Nanobody design against UPF0102 protein Btus_1460

Target, UPF0102 protein Btus_1460 from Bacillota: MDRRSLGRYGEELAAGYLMNLGYEVIVRNWRCPLGEIDLICCDGPTLVFVEVRTRTSRRMGTPEESLDGRKKRKLHHLVQAFFLSPVRRRMLTHDYRIDFVAVELAPDRRTLRRITHIQNAF

Starting nanobody, numbered sequentially rather than by an antibody scheme: EVQLVESGGGLVQPGRSLTLSCAASGSSISDSVMGWYRQAPGKQRELVAAILPTGTMYADSVKGRFTISRDNAKNSIYLQMNSLRPEDTALYYCARAREGGRFSLYWGQGTQVTVSS

A model of the two together, with the target as the first chain:
Amino acid sequence: MDRRSLGRYGEELAAGYLMNLGYEVIVRNWRCPLGEIDLICCDGPTLVFVEVRTRTSRRMGTPEESLDGRKKRKLHHLVQAFFLSPVRRRMLTHDYRIDFVAVELAPDRRTLRRITHIQNAF
Amino acid sequence: EVQLVESGGGLVQPGRSLTLSCAASGSSISDSVMGWYRQAPGKQRELVAAILPTGTMYADSVKGRFTISRDNAKNSIYLQMNSLRPEDTALYYCARAREGGRFSLYWGQGTQVTVSS
């Protein structure tokens, strides 16, 4: 499974996990000229924008890249761009949060080992 | 308290140009998401252009003709409208996104643009 397919598989697993929690997945891989949002869900009345990261090997790093101030600011700007887009006119005023979902696979790149879900990660 | 004051609207002939201005009071707009919306008679309000710290976005109907810009020193945004057409006739509103975990927009009062022979 190449890197692109691995990312898509991880996003599918993340979506399934969120749906089992009772979220409704409304958009996958939303794109605009300024970037991309992996998943957009509803948790009741709240819109949840989800950054998904899939990995198959242990890098002993920290998730500091997801805590980087530039990454945080970029994600919030992308969320605001989503609300400004014509497709979302019905959602002119809405509570939201940005979550992080880490999908850990076994070395076979198919077996799910763990999903870590951090609400309001950004 | 955020206030947005639009100016620069008017009556112009087709093919001509017009520049709208929106002066923001209160905090600096340098890290803000702002935009221009318009509402034609009998239609819903629609996004025309948006400016973010990271770039700009345009409605398909105005791409190549309109340009949004920001002047942080004047705490203002602008909409340069070239090659105006009758269908651009509308009340144009400035908008600024509210900070926090709730998306909403502050609005100006609007400035009328009429494109007519």

All structures and binding outcomes described here are computed predictions, not measurements.

1. The first mutant carries P53S, replacing a CDR2 proline that rests against target H77. Under P53S, the interface is predicted to become weaker, so the starting sequence remains the working design. The mutant cannot be placed reliably on the target, but the proline ring may supply both a nonpolar contact and a backbone restraint that serine lacks.

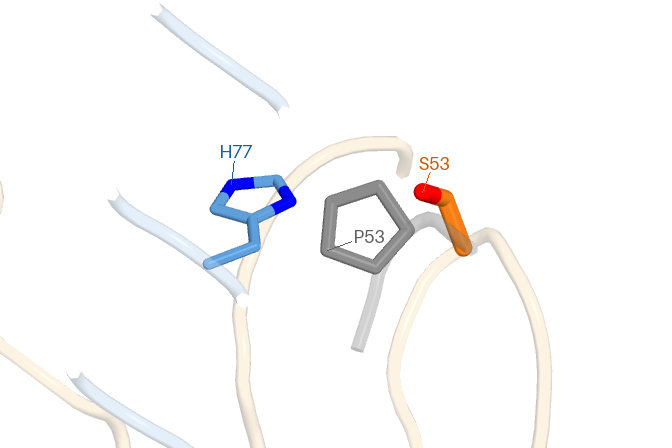
P53S beside target H77, with the old side chain gray, the new one orange and the target blue. Each close-up shows one of several predicted models, with close polar atoms joined by dashes; the description keeps to bonds found in a majority of the models.

2. L52T+F103L changes two loops. Binder L52 touches target L34 and H77, while F103 in CDR3 lies against target Q80, F83, L84, L92 and Y96 and pairs its backbone with that of H94. Given these replacements, the mutant is expected to fall short of the working design in binding. No dependable complex emerges; both side chains shrink, but their effects cannot be separated.

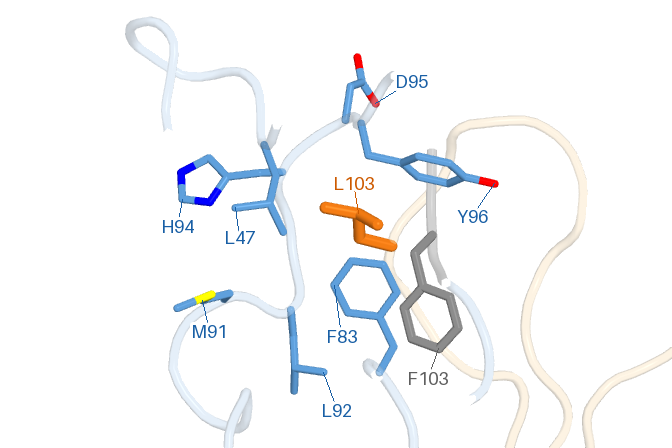
F103L among target residues including F83, L92, H94 and Y96.

3. In V33W+G101V, the original CDR1 valine contacts target Q80 and L84, and the CDR3 glycine shares a backbone hydrogen bond with target Y96. The prediction for this pair: a worse binder, with no trustworthy placement. Tryptophan may crowd the target helix, or valine may restrict a loop that needs glycine's freedom.

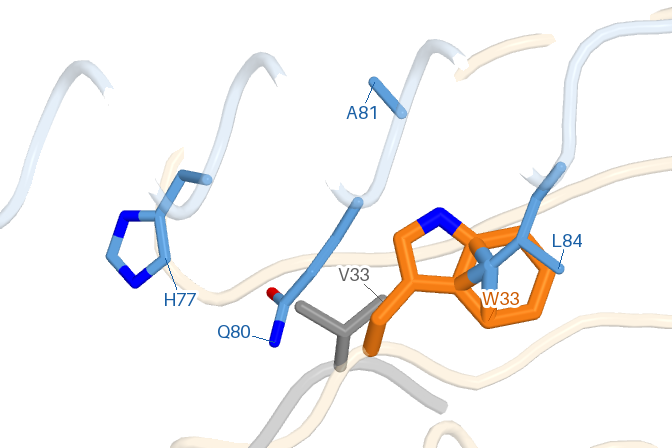
V33W with target H77, Q80, A81 and L84.

4. A97V+R98Q replaces two CDR3 residues that only graze target Q80. Here the pair keeps predicted binding about steady and is not adopted. V97 now packs against Q80, whereas Q98 makes no lasting contact. Framework Y37 gains a hydrogen bond to the backbone of target L84, but binder F103 leaves Q80, so gains and losses may cancel.

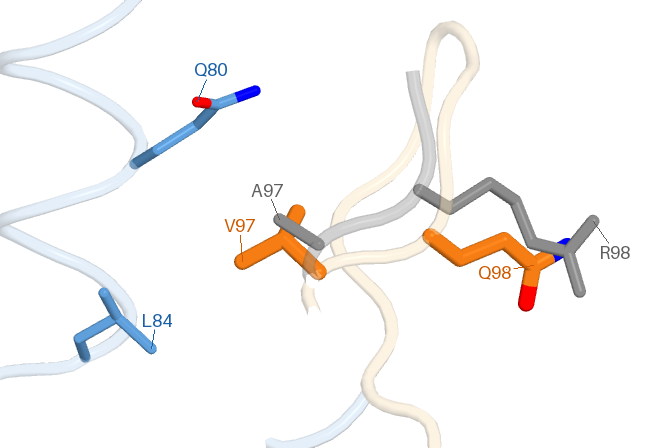
A97V+R98Q with target Q80 and L84.

5. A97V+E99S+F103L lies entirely in CDR3. Beforehand, A97 brushes target Q80, E99 has no stable partner, and F103 spreads over target Q80, F83, L84, L92 and Y96. Versus the working design, this mutant is predicted to be a far stronger binder, and it takes over. V97 meets target Q80, F83 and L84, and S99 hydrogen-bonds to target Q80 and the Y96 backbone. L103 sits among target F49, V79, F83 and Y96, keeping the backbone bond to H94. Binder D31, V33 and Y37 gain hydrogen bonds to target H77, Q80 and L84, respectively, although V33 leaves L84 and G101 loses its bond. Smaller side chains at 99 and 103 may let the loop seat more closely, but no single replacement can take the credit.

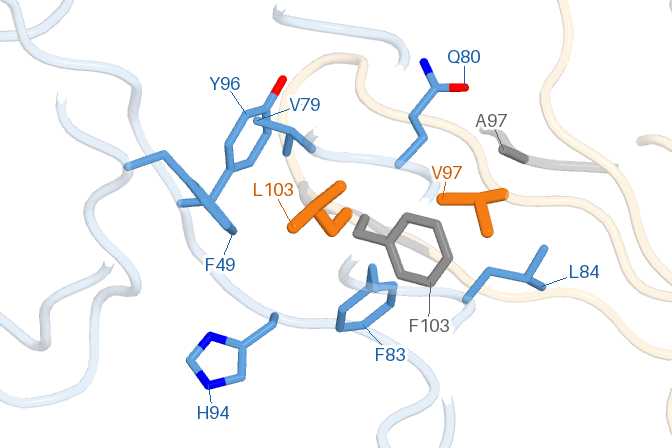
A97V+F103L with target F49, V79, Q80, F83, L84, H94 and Y96.

6. M34F+L105W introduces two aromatic rings. M34 in CDR1 scarcely reaches target L84, while L105 in CDR3 contacts target F83 and L92 and pairs with the L92 backbone. The predicted effect on affinity is strongly detrimental, and the pair is dropped. With no reliable complex to inspect, crowding at the interface or within the nanobody is only a guess.

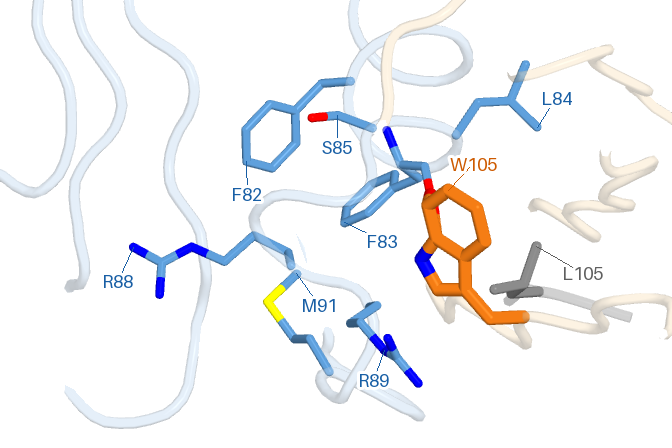
L105W with target residues including F83, L84, R89 and M91.

7. R102Y+S104Y replaces an arginine that lies along target H94 and D95, forming a salt bridge with the latter, and a serine that skims target F83, L92 and T93. Under these replacements, the modelled interface becomes far weaker, with no well-defined binding position. Losing the charge pair is a plausible cause, though added bulk at 104 could also matter.

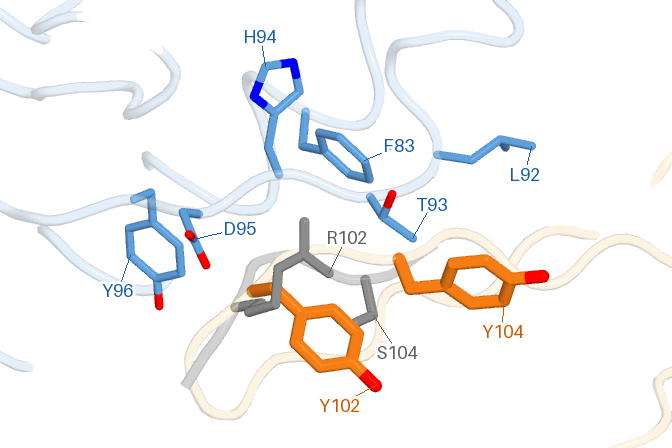
R102Y+S104Y with target F83 and L92 through Y96.

8. In P53T+G55L+L103Y, the proline contacts target H77, the glycine lies just at the edge of target L34, and the leucine occupies the target's F49, V79, F83 and Y96 pocket. Given all three, the mutant is expected to bind far less well than the working design. Its geometry is uncertain. Tyrosine may be too large and polar for that pocket, and losing P53 was already unfavorable alone.

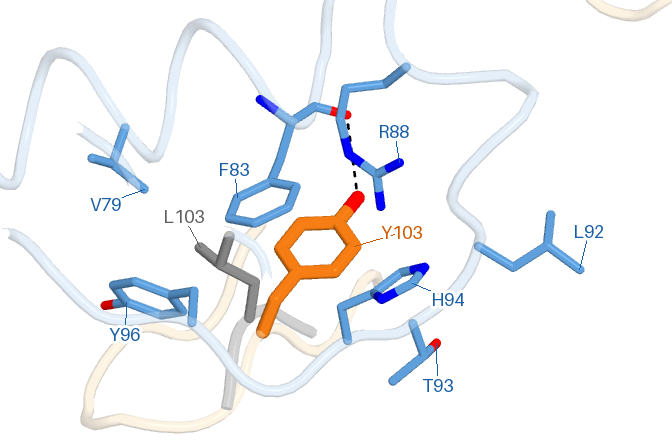
L103Y with target residues including V79, F83, L92 and Y96.

9. G100Y adds a ring to a CDR3 residue whose backbone hydrogen-bonds to target Y96. The prediction for G100Y: essentially no change in binding, so glycine stays. The tyrosine makes no persistent target contact, and the contacts do not explain why losing the hydrogen bond costs so little.

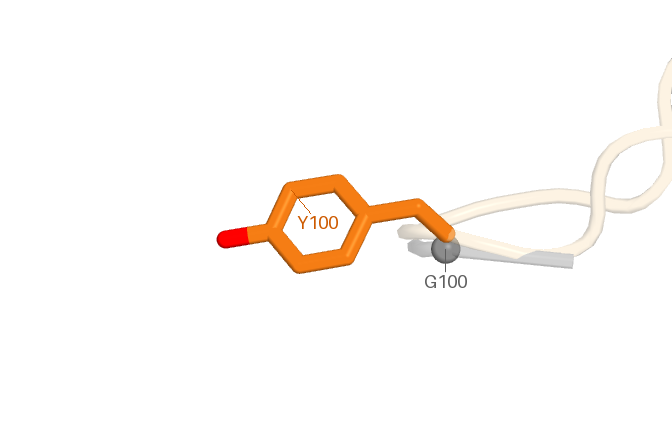
G100Y, with no target residue near enough to be drawn.

10. G55W+L105M alters the glycine bordering target L34 and the leucine resting on target F83 and L92. Here the pair lowers predicted binding and is set aside. W55 does reach L34, and M105 keeps its backbone bond while trading L92 packing for target L84. Binder V33 also gains L84, but V33 and P53 lose target H77, and binder M57 loses target C32. The new packing seems to come at its neighbors' expense.

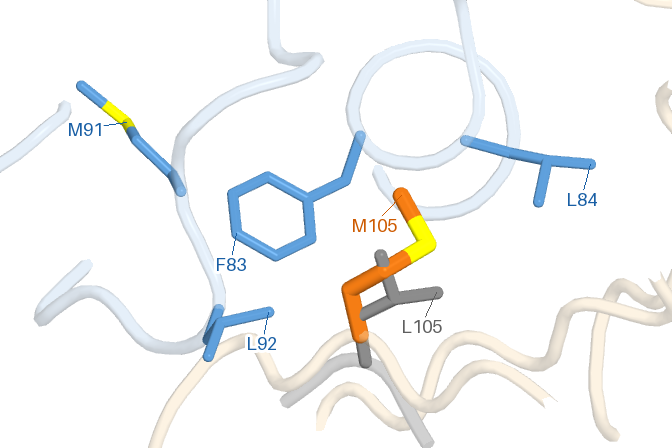
L105M with target F83, L84, M91 and L92.

11. D31E+V97I+R102G involves the aspartate hydrogen-bonded to target H77, the valine against target Q80, F83 and L84, and the arginine paired with target D95. Versus the working design, this mutant is predicted to be a much weaker binder, and it finds no convincing position. Removal of the salt bridge is again a suspect, although either lengthened side chain might also fit poorly.

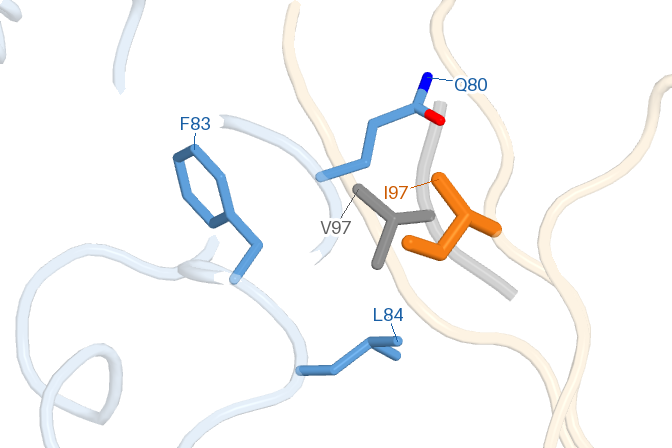
V97I with target Q80, F83 and L84.

12. A50W enlarges a CDR2 alanine that hardly reaches target L84. The predicted effect on affinity is beneficial, and this becomes the working design. The indole spans target W30, C32, A81, L84 and S85, apparently filling space that alanine leaves empty. Binder R102 gains a hydrogen bond to target T93. Binder L47, S99 and W107 give up packing against target L84, Y96 and L92, respectively, which seems an affordable price.

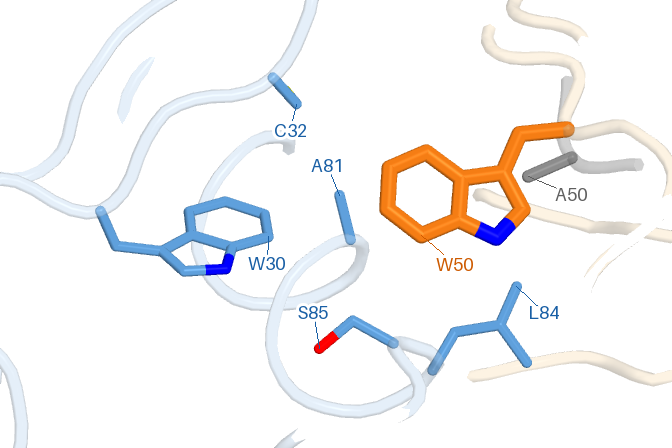
A50W with target W30, C32, A81, L84 and S85.

13. Before M34K+M57D+S99L, M34 grazes target L84, M57 leans on target P33, and S99 hydrogen-bonds to target Q80 and Y96. Under these replacements, the interface is predicted to weaken, and none is kept. K34 and D57 retain the old contacts, while L99 packs against target H76, Q80 and Y96 without serine's hydrogen bonds. That loss, or the new charges, may outweigh a new salt bridge from binder D31 to target R73 and the return of binder L47 to target L84.

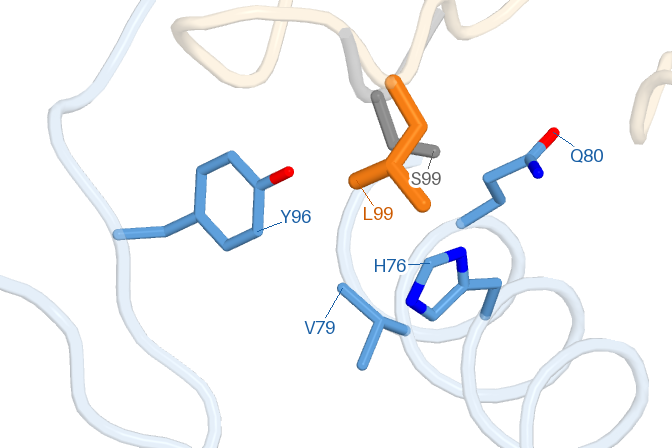
S99L with target H76, V79, Q80 and Y96.

14. L52T+T56V changes the CDR2 leucine against target L34 and H77 and a threonine in marginal contact with L34. Given this pair, the mutant is expected to surpass the working design in binding, and it is carried forward. T52 keeps only L34, and V56 brushes target P33. Binder D31 exchanges its hydrogen bond to H77 for a backbone-mediated one with target Q80, S99 regains packing on target Y96, and W50 loses target S85. A subtle reseating may explain the gain. L52T was also in the unfavorable second mutant, so its context probably matters.

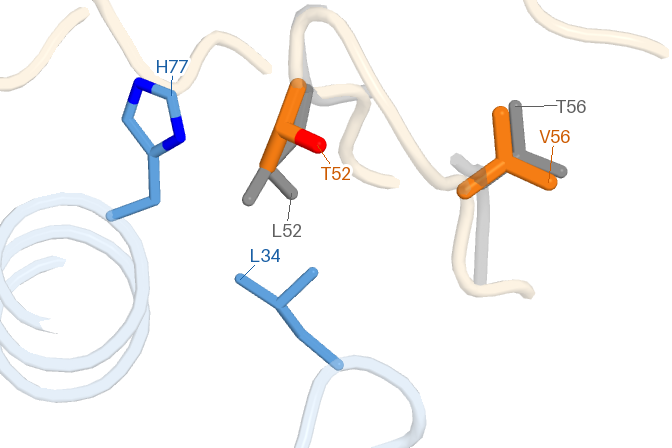
L52T+T56V with target L34 and H77.

15. W50A+L103I+S104G replaces the tryptophan covering target C32, P33, A81 and L84, the pocket leucine, and the serine skimming target F83, L92 and T93. The prediction for this set: a far worse binder. The nanobody shifts, A50 barely reaches L84, and G104 has no steady partner. I103 leaves target F49 and V79 to lie along F83, L92 and H94 through Y96. Despite some new packing elsewhere, binder D31 and V33 lose their hydrogen bonds to target Q80, and V97 loses target F83. Removing the indole probably contributes, and isoleucine's branching may suit the pocket poorly.

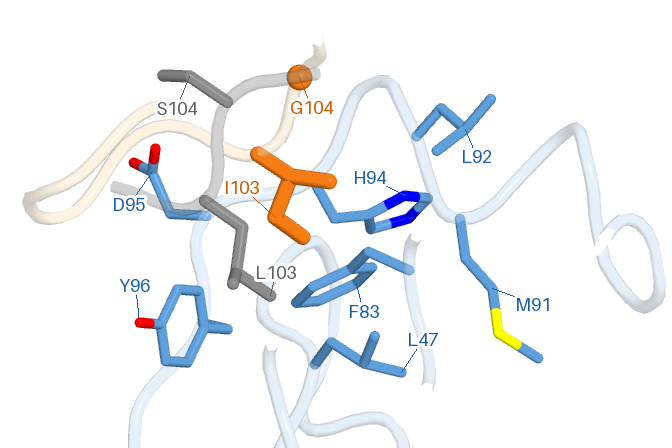
L103I+S104G with target residues including F83, L92, H94, D95 and Y96.

16. V97H replaces the valine nestled against target Q80, F83 and L84. Here histidine sharply lowers predicted binding, and valine stays. No reliable complex results, but a larger, polar ring is probably a poor match for this snug, largely nonpolar site.

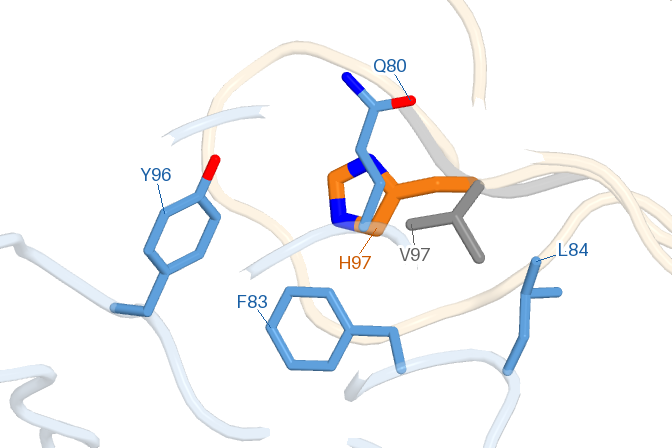
V97H with target Q80, F83, L84 and Y96.

The best design overall is mutant 14, which carries A50W+L52T+T56V+A97V+E99S+F103L. It is predicted to bind far better than the start, with moderate confidence in the modelled interface.

Final sequence: EVQLVESGGGLVQPGRSLTLSCAASGSSISDSVMGWYRQAPGKQRELVAWITPTGVMYADSVKGRFTISRDNAKNSIYLQMNSLRPEDTALYYCARVRSGGRLSLYWGQGTQVTVSS

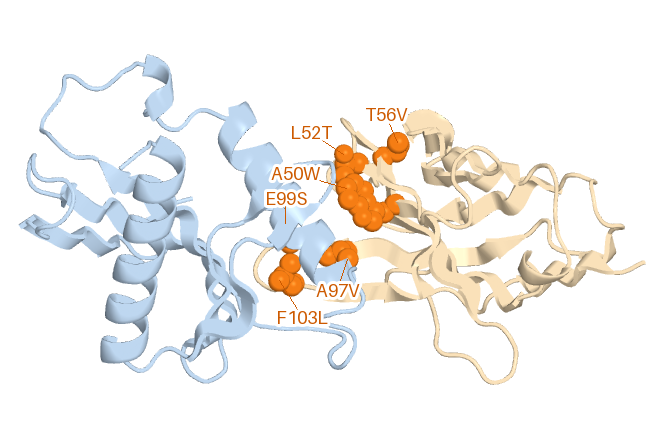
The final complex, with the target pale blue, the binder pale orange and the side chains that differ from the start as orange spheres.

The predictions favor a binder that covers the target helix from H77 to L84 and runs its CDR3 backbone along target L92 to Y96. The clearest side-chain preferences, each isolated by a single replacement, are tryptophan over alanine at binder position 50, bridging the helix and target C32, and valine over histidine at 97.

Evidence from combined replacements points to leucine at 103 for the hydrophobic pocket, leucine at 105 against target F83 and L92, a small hydrogen-bonding serine at 99 beside target Q80, and arginine at 102 opposite target D95. Binder D31, V33, Y37 and P53 support the grip on the helix, while T52 and M57 meet the target loop at L34 and P33.

The predictions argue against replacing P53 and, less directly, against removing the charge at 102 or putting large aromatics at 33, 104 or 105. Added bulk appears to help where there is a gap to fill, as at 50, and brings no expected gain where it misses the target, as at 100.